# Redesigning a nanobody against an XRE family regulator

The target is an XRE family transcriptional regulator from Comamonadaceae.

Target sequence: MTPPPTTVTRRTNVLALHRLFLEQQIAAGKPAKGLDQAFAASLEISPSMWSQIKSARPIGDTLARQIERHARVDIGWLDAQHATEHPDPAEERFVALARDAWRSANAKGKRELRLWLTARASAGEPQSSSSPCDDKLPKARK

Starting nanobody, numbered sequentially: QVQLVESGGGLVQPGRSLRLSCAASGYTFSFLNMAWYRQAPGKQRELVASILSDGSTRYADSVKGRFTISRDNGKNTVYLQMNSLKPEDTAVYYCNVIFGDYWGQGTQVTVSS

Predicted starting complex, target first:
């Protein structure tokens, strides 16, 4: 599996930062007008540069480090994939609840939890899954 | 308008722990991107830790492994758990909204024998 190009990853991530900025400003009662300009200013880039980045302009190394500094994320954050590996707070709360349910369940309950979650994860997942006959699920004894 | 109130500071011996809290009001907290800064006397204010509304975190190198930032959106609060405190951690700690100019008044942390 080949990771996406750095330019694609950087664009995905800066758009994510833009979304977080917009959600914050709108929730703070800021008018929607001028928020793109305000976002650009917060990163010390021109509104024209921000518009070009939104369209498809690649983000070079120097600008990537600048964006990270202003957004208070780690150096290299713009270059890393976050969609599947970085926790969403709502997702983390769900995982904590699921962990607690698992730890308190007996063998039958654990099996039911696993089957339910597997079914739901498979329903929306574009996966070239391997044959089920390779790794059969052990039968619950309880 | 966002109001931020820090608490939990104090005087502690080296090696001990403190937990700072920053309560936010006047805003939908789940959308805030939050940071802790600190400023020691005669020094510039420095980023200690940040937590974005999507849960992404960052730590200063000097506090990695010792400090943990977290948030509880149900209580409109961001926390800074500070373990293994050192005299170098002595500072006023400030809560901040990233991408904004909202700062708390600060809470003093002093680590001394």
């Amino acid at each position: 599996m080949t990771p996406p190009p750095t330019t694609v990853t950087r664009r995905t991530n800066v758009l994510a930062l833009h979304r977080l900025f917009l959600e914050q400003q709108i929730a703070a009662g800021k008018p929607a007008k001028g928020l793109d300009q305000a976002f650009a200013a917060s990163l010390e880039i021109s509104p024209s540069m921000w518009s070009q980045i939104k369209s498809a302009r690649p983000i070079g190394d120097t600008l990537a480090r600048q964006i990270e500094r202003h957004a208070r994320v780690d150096i290299g954050w713009l270059d890393a994939q976050h969609a599947t590996e970085h926790p969403d707070p709502a997702e983390e709360r769900f995982v904590a609840l699921a962990r607690d349910a698992w730890r308190s369940a007996n063998a039958k309950g654990k099996r039911e939890l696993r089957l339910w979650l597997t079914a739901r994860a498979s329903a929306g997942e574009p996966q070239s899954s391997s044959s089920p006959c390779d790794d059969k699920l052990p039968k619950a004894r309880k | 308008q966002v109001q931020l109130v820090e608490s939990g500071g104090g005087l502690v011996q080296p090696g001990r722990s403190l937990r700072l809290s920053c309560a936010a009001s006047g805003y939908t907290f789940s959308f805030l991107n939050m940071a802790w800064y600190r400023q020691a006397p005669g020094k510039q204010r420095e980023l200690v830790a940040s937590i974005l509304s999507d849960g992404s975190t960052r730590y200063a190198d000097s506090v990695k492994g010792r400090f943990t930032i977290s948030r509880d959106n149900g209580k409109n609060t961001v926390y800074l758990q500070m373990n293994s405190l050192k005299p170098e951690d002595t500072a006023v700690y400030y809560c901040n909204v990233i991408f904004g100019d909202y700062w708390g008044q600060g809470t003093q942390v002093t680590v001394s024998s």

All structures and outcomes here are computed, and none is confirmed by experiment.

## Mutant 1

Versus the starting design, the V97I, I98L, F99M mutant is predicted to be a far weaker binder. Originally, Ile98 and Phe99 in the binder's CDR3 loop cover target Phe21, Ala71 and Arg72, while its Val97 hardly participates. The mutant has no reliable placement, suggesting that hydrophobicity alone is insufficient here.

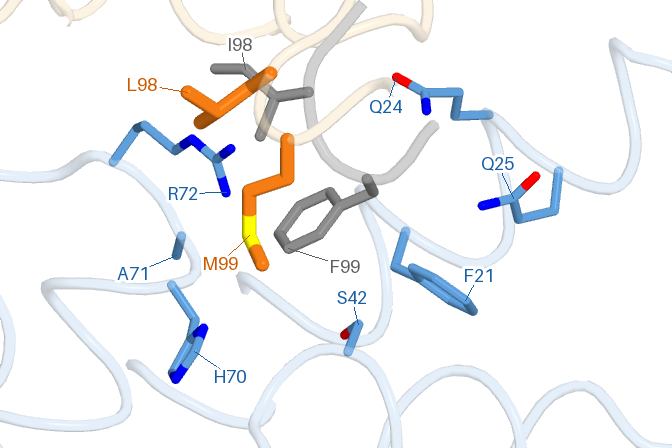
F99M and I98L overlaid on the earlier pose near target Phe21 and Arg72, with old side chains gray, new ones orange and target residues blue. Dashes in these pictures mark polar contacts in a single prediction; the description keeps to bonds found in a majority of the models.

## Mutant 2

With S30G, L52F and R58K, the binder is expected to fall far behind the running best. Binder Leu52 originally rests on target Leu20 and Val73, and binder Arg58 forms a salt bridge with target Asp74. Lysine keeps the charge and phenylalanine the hydrophobicity, yet no convincing complex emerges.

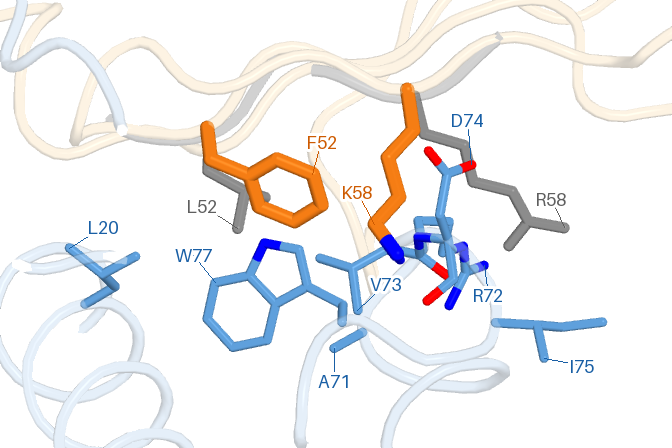
R58K and L52F on the earlier pose, near target Leu20, Val73 and Asp74.

## Mutant 3

The modelled grip of the S50M, D54M, F99T mutant loosens greatly. Its position is uncertain, but methionine cannot reproduce binder Ser50's hydrogen bond to the target Arg72 backbone, and threonine offers target Phe21 much less surface than a ring.

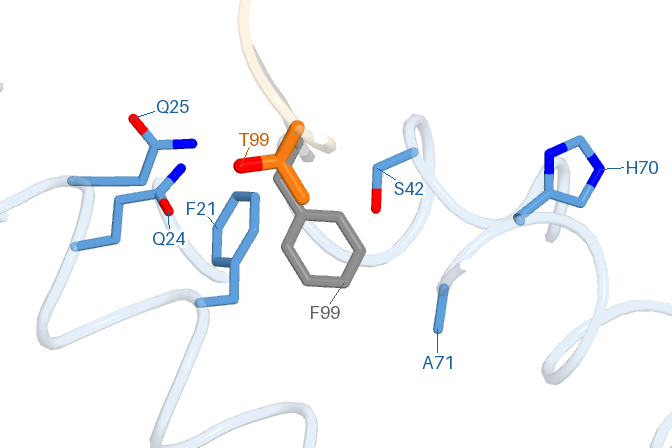
F99T on the earlier pose, near target Phe21 and Ala71.

## Mutant 4

Under N33F and D54L, predicted affinity drops steeply. Before the swaps, binder Asn33 hydrogen-bonds to target Gln24 through both backbone and side chain, and binder Asp54 touches target Leu20. The mutant finds no dependable pose, perhaps because phenylalanine lacks the bonding amide.

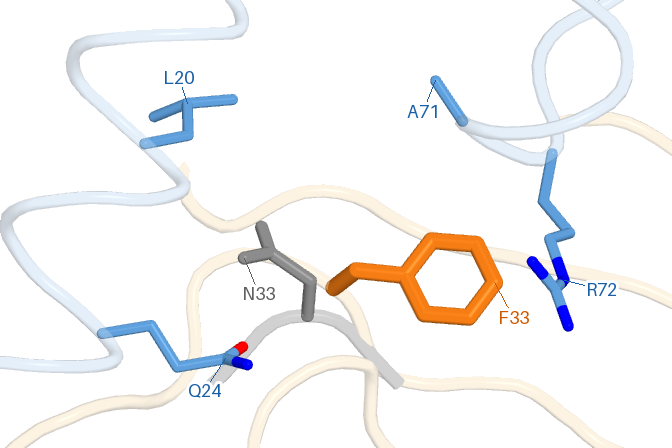
N33F on the earlier pose, near target Gln24.

## Mutant 5

S53V and R58K make for a much worse predicted binder. Binder Ser53 only grazes target Leu20, whereas binder Arg58 bonds to target Val73 and Asp74. Lysine may not replace that network, although the mutant's placement is too uncertain to tell.

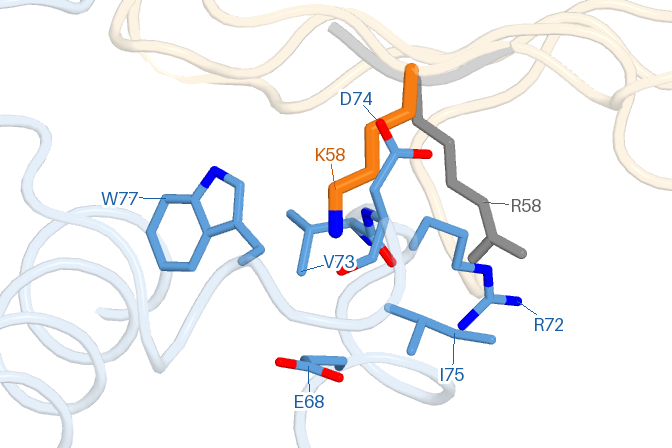
R58K on the earlier pose, near target Val73 and Asp74.

## Mutant 6

Versus the running best, still the starting design, the N33M, I98D mutant is computed to be far weaker. No clear pose results. The swaps remove an amide bonded to target Gln24 and a hydrophobic contact with target Arg72, and either loss could matter.

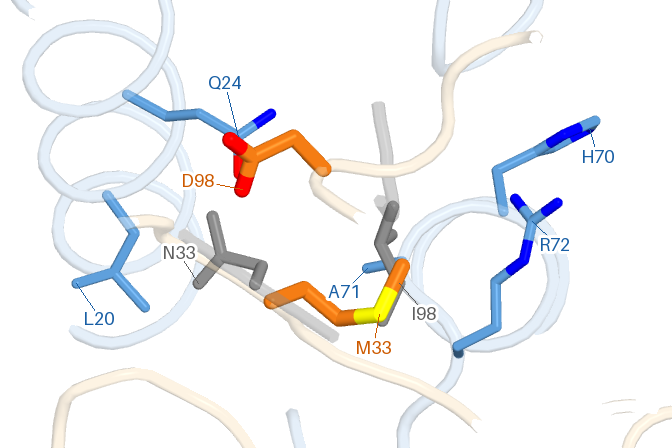
I98D and N33M on the earlier pose, near target Gln24 and Arg72.

## Mutant 7

With R58S and Y59V, the binder is predicted to outbind the running best, and both swaps carry forward. Binder Ser58 gives up arginine's salt bridge and its bond to target Val73, but still touches target Val73 and Asp74 and hydrogen-bonds to the latter's backbone. Binder position 59 stays marginal. A compact residue may suit this spot better than a long, charged one.

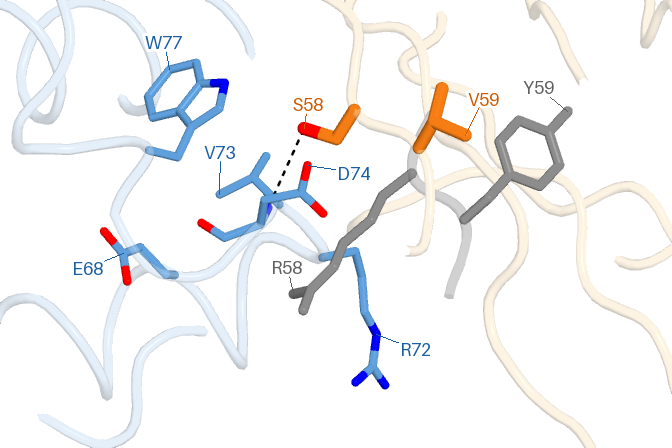
R58S and Y59V near target Val73 and Asp74.

## Mutant 8

The predicted grip of the Y27H, N33E mutant loosens sharply. In the running best, binder Tyr27 lies along target Gln24, Ala27 and Ala28, bonding to the helix backbone. A smaller ring, or a longer, charged partner for target Gln24, could explain the lack of a settled pose.

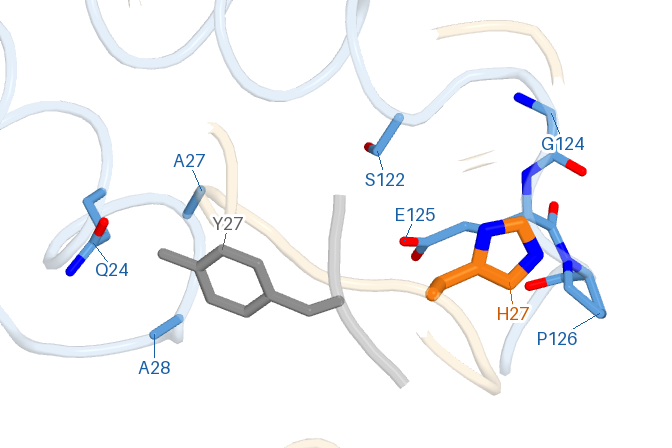
Y27H on the earlier pose, near target Gln24, Ala27 and Ala28.

## Mutant 9

Under F31N, T57I and N96L, computed affinity rises, giving a new running best. Binder Asn31 keeps the contact with target Ala27 but releases target Glu23, while the binder's Ile57 and Leu96 make only glancing contacts. The benefit may be indirect: binder Leu47 reaches target Val73, and binder Asp101 gains a salt bridge with target Arg72, although the binder's Tyr27 and Ser58 lose some contacts.

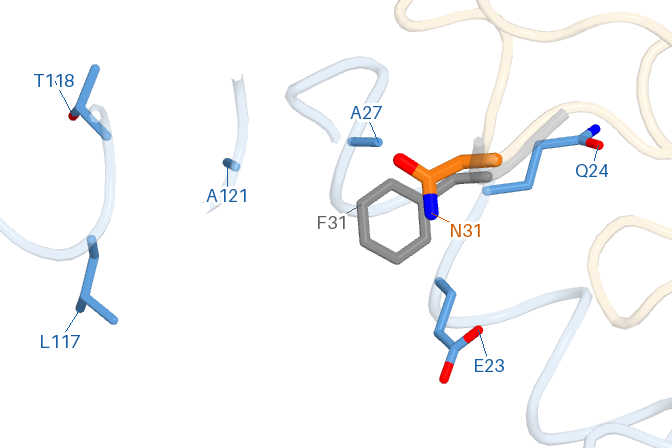
F31N near target Glu23 and Ala27.

## Mutant 10

L32I, S53N and S58K make for a far worse binder in the prediction. Binder Ile32 nearly loses touch with target Gln24, binder Asn53 remains peripheral, and binder Lys58 forfeits serine's bond to the target Asp74 backbone. The salt bridge to target Arg72 also disappears.

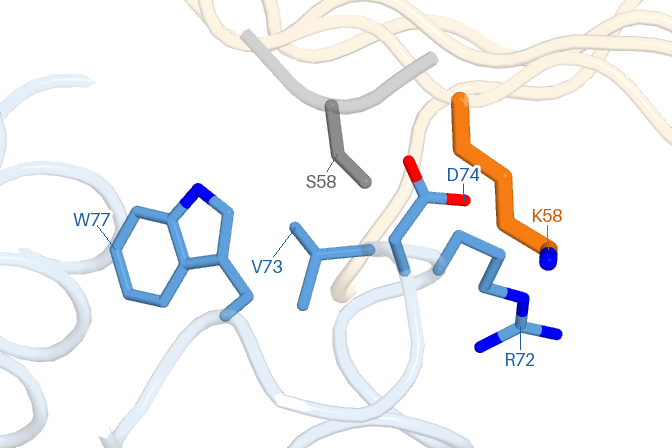
S58K near target Val73 and Asp74.

## Mutant 11

Versus the running best, the Y27M, S56N, V59A mutant is the stronger predicted binder, and takes its place. Binder Asn56 trades serine's bond to the target Ala83 backbone for packing and hydrogen bonds with target Trp77 and His82. This plausibly drives the gain, since binder Met27 preserves tyrosine's contacts and binder Ala59 stays marginal.

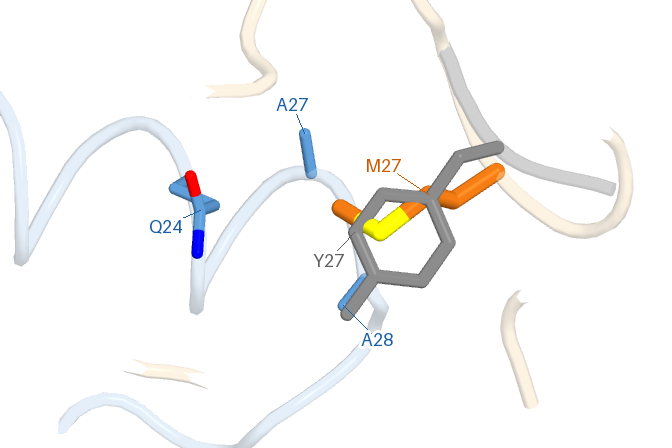
Y27M near target Gln24 and Ala28.

## Mutant 12

With N31H and N56R, the binder is expected to track the running best closely, and neither swap is kept. Binder His31 still touches target Ala27. Binder Arg56 lies against target Trp77 and His82 without hydrogen bonds and approaches the target's like-charged Arg19. A new salt bridge from binder Asp54 to that arginine may compensate.

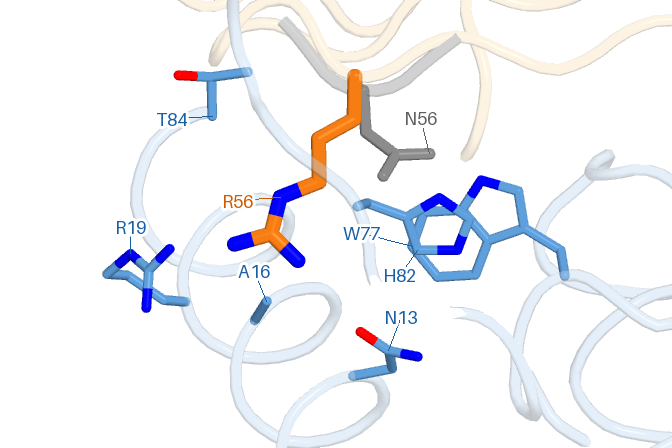
N56R near target Arg19, Trp77 and His82, with the old binder overlaid on the new pose.

## Mutant 13

The computed grip of the I98V, F99V, D101G mutant slackens greatly. By now binder Phe99 contacts target Phe21, Phe39 and Ala71, while binder Asp101 only brushes target Arg72. No trustworthy pose remains, possibly because the valines are too short to fill the space.

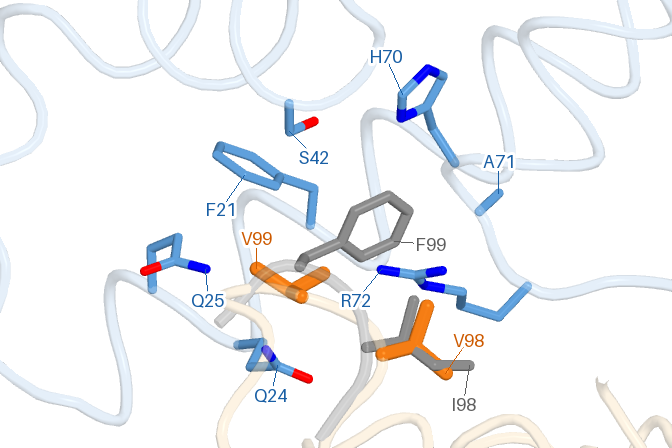
F99V and I98V on the earlier pose, near target Phe21, Ala71 and Arg72.

## Mutant 14

Under N33I, N56Y and F99I, predicted affinity plunges. The swaps remove the amides bonded to target Gln24, Trp77 and His82, along with the ring against target Phe21. The complex is unresolved, and the separate costs are unknown.

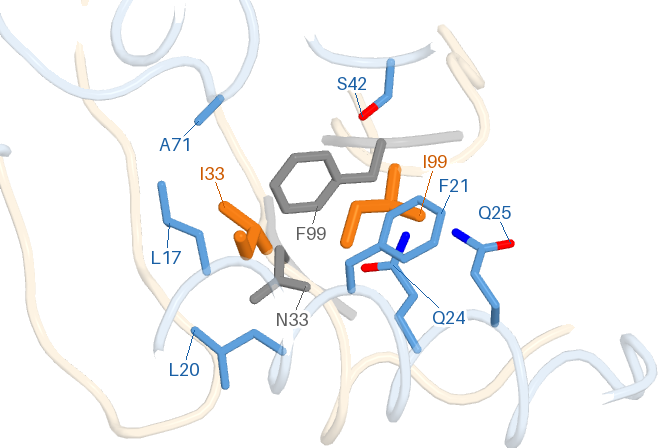
F99I and N33I on the earlier pose, near target Phe21 and Gln24.

## Mutant 15

N56S and A59Y make for a worse modelled binder. Both restore starting residues. Binder Ser56 scarcely reaches target Trp77 and loses target His82, while binder Tyr59 remains peripheral. Packing on target Phe39 and Val73 also thins. The result supports a role for asparagine without isolating it.

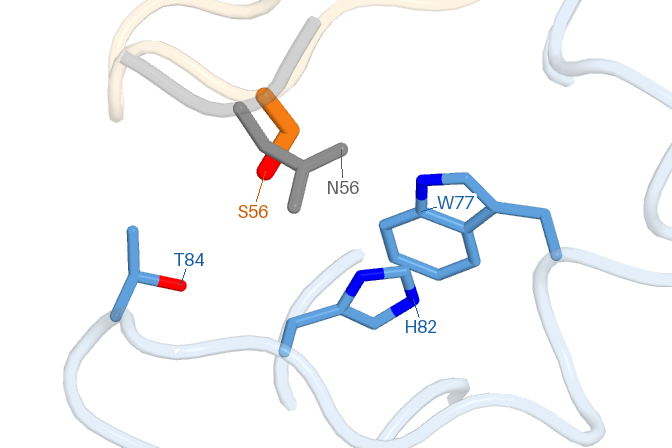
N56S near target Trp77 and His82.

## Mutant 16

Versus the running best, the M27W, N33R, F99L mutant is predicted to be far weaker. It cannot be placed reliably. Larger side chains may crowd target Gln24, and leucine may replace the aromatic contact with target Phe21 and Phe39 poorly.

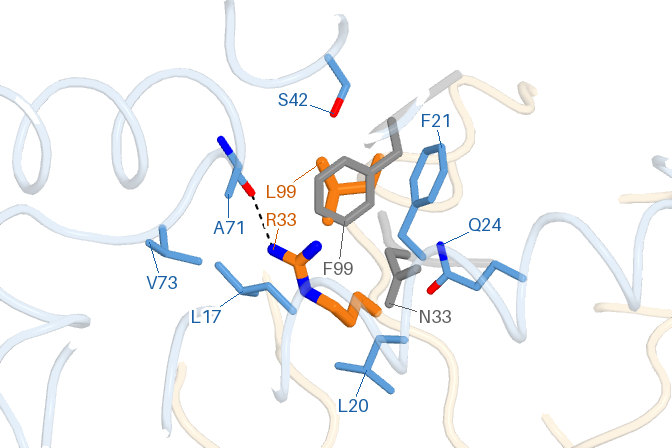
F99L and N33R near target Phe21 and Gln24.

## Mutant 17

With M27Y and D54E, the binder is expected to trail the running best by a wide margin. Binder Tyr27 loses methionine's contacts with target Gln24 and Ala28, while binder Glu54 still touches target Leu20. Because tyrosine makes those contacts in earlier designs, its chemistry alone does not explain the drop.

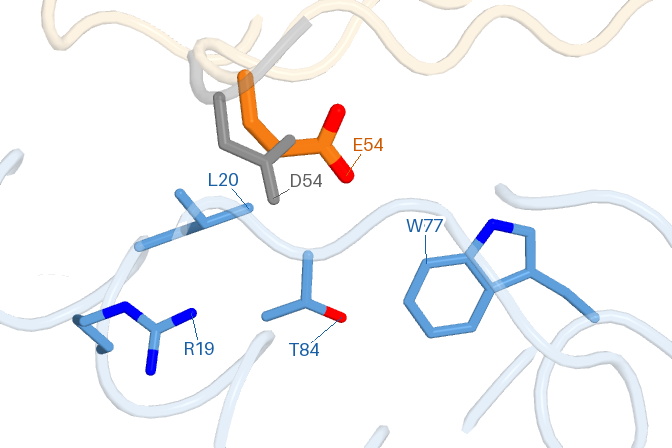
D54E near target Arg19 and Leu20.

## Mutant 18

The predicted grip of the M27Y, N56S, S58R mutant loosens severely. Binder Arg58 recovers its salt bridge with target Asp74, but binder Tyr27 retains only target Ala28, and binder Ser56 loses the bonds to target Trp77 and His82. The restored charge pair apparently cannot offset these losses.

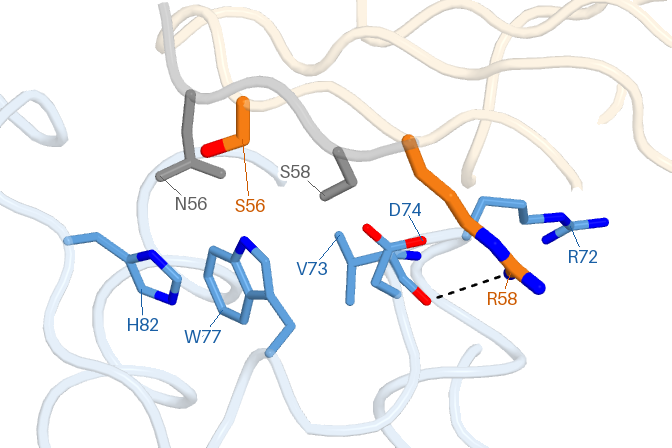
S58R and N56S near target Asp74, Trp77 and His82.

## What this target wants

The best design is mutant 11, predicted to bind far better than the start. It carries Y27M, F31N, S56N, T57I, R58S, Y59A and N96L.

Final sequence: QVQLVESGGGLVQPGRSLRLSCAASGMTFSNLNMAWYRQAPGKQRELVASILSDGNISAADSVKGRFTISRDNGKNTVYLQMNSLKPEDTAVYYCLVIFGDYWGQGTQVTVSS

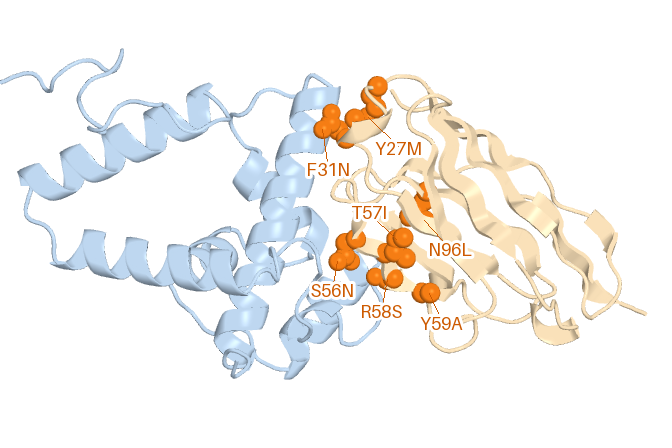
The final complex, with the target pale blue, the binder pale orange and side chains that differ from the start as orange spheres.

The predictions favor a preserved binder core: the Asn33 amide bonded to target Gln24, hydrophobic Ile98 against target Ala71 and Arg72, and aromatic Phe99 against target Phe21 and Phe39. Every mutant altering this core fares far worse, although each carries several swaps. The binder's Tyr37 and Ser50 also hydrogen-bond to target Arg72, and its Leu47, Leu52 and Leu96 supply hydrophobic packing.

Around that core, the favored binder has Met27 along the target helix, a neutral amide at position 56 for target Trp77 and His82, and small Ser58 beside target Val73. Its framework Lys64 pairs with target Asp74.

The predictions argue against removing the binder's Asn33 amide or Phe99 ring, and against lysine at its position 58, which appears only in much weaker mutants. They favor close fit and well-placed hydrogen bonds, and an added salt bridge does not guarantee a gain.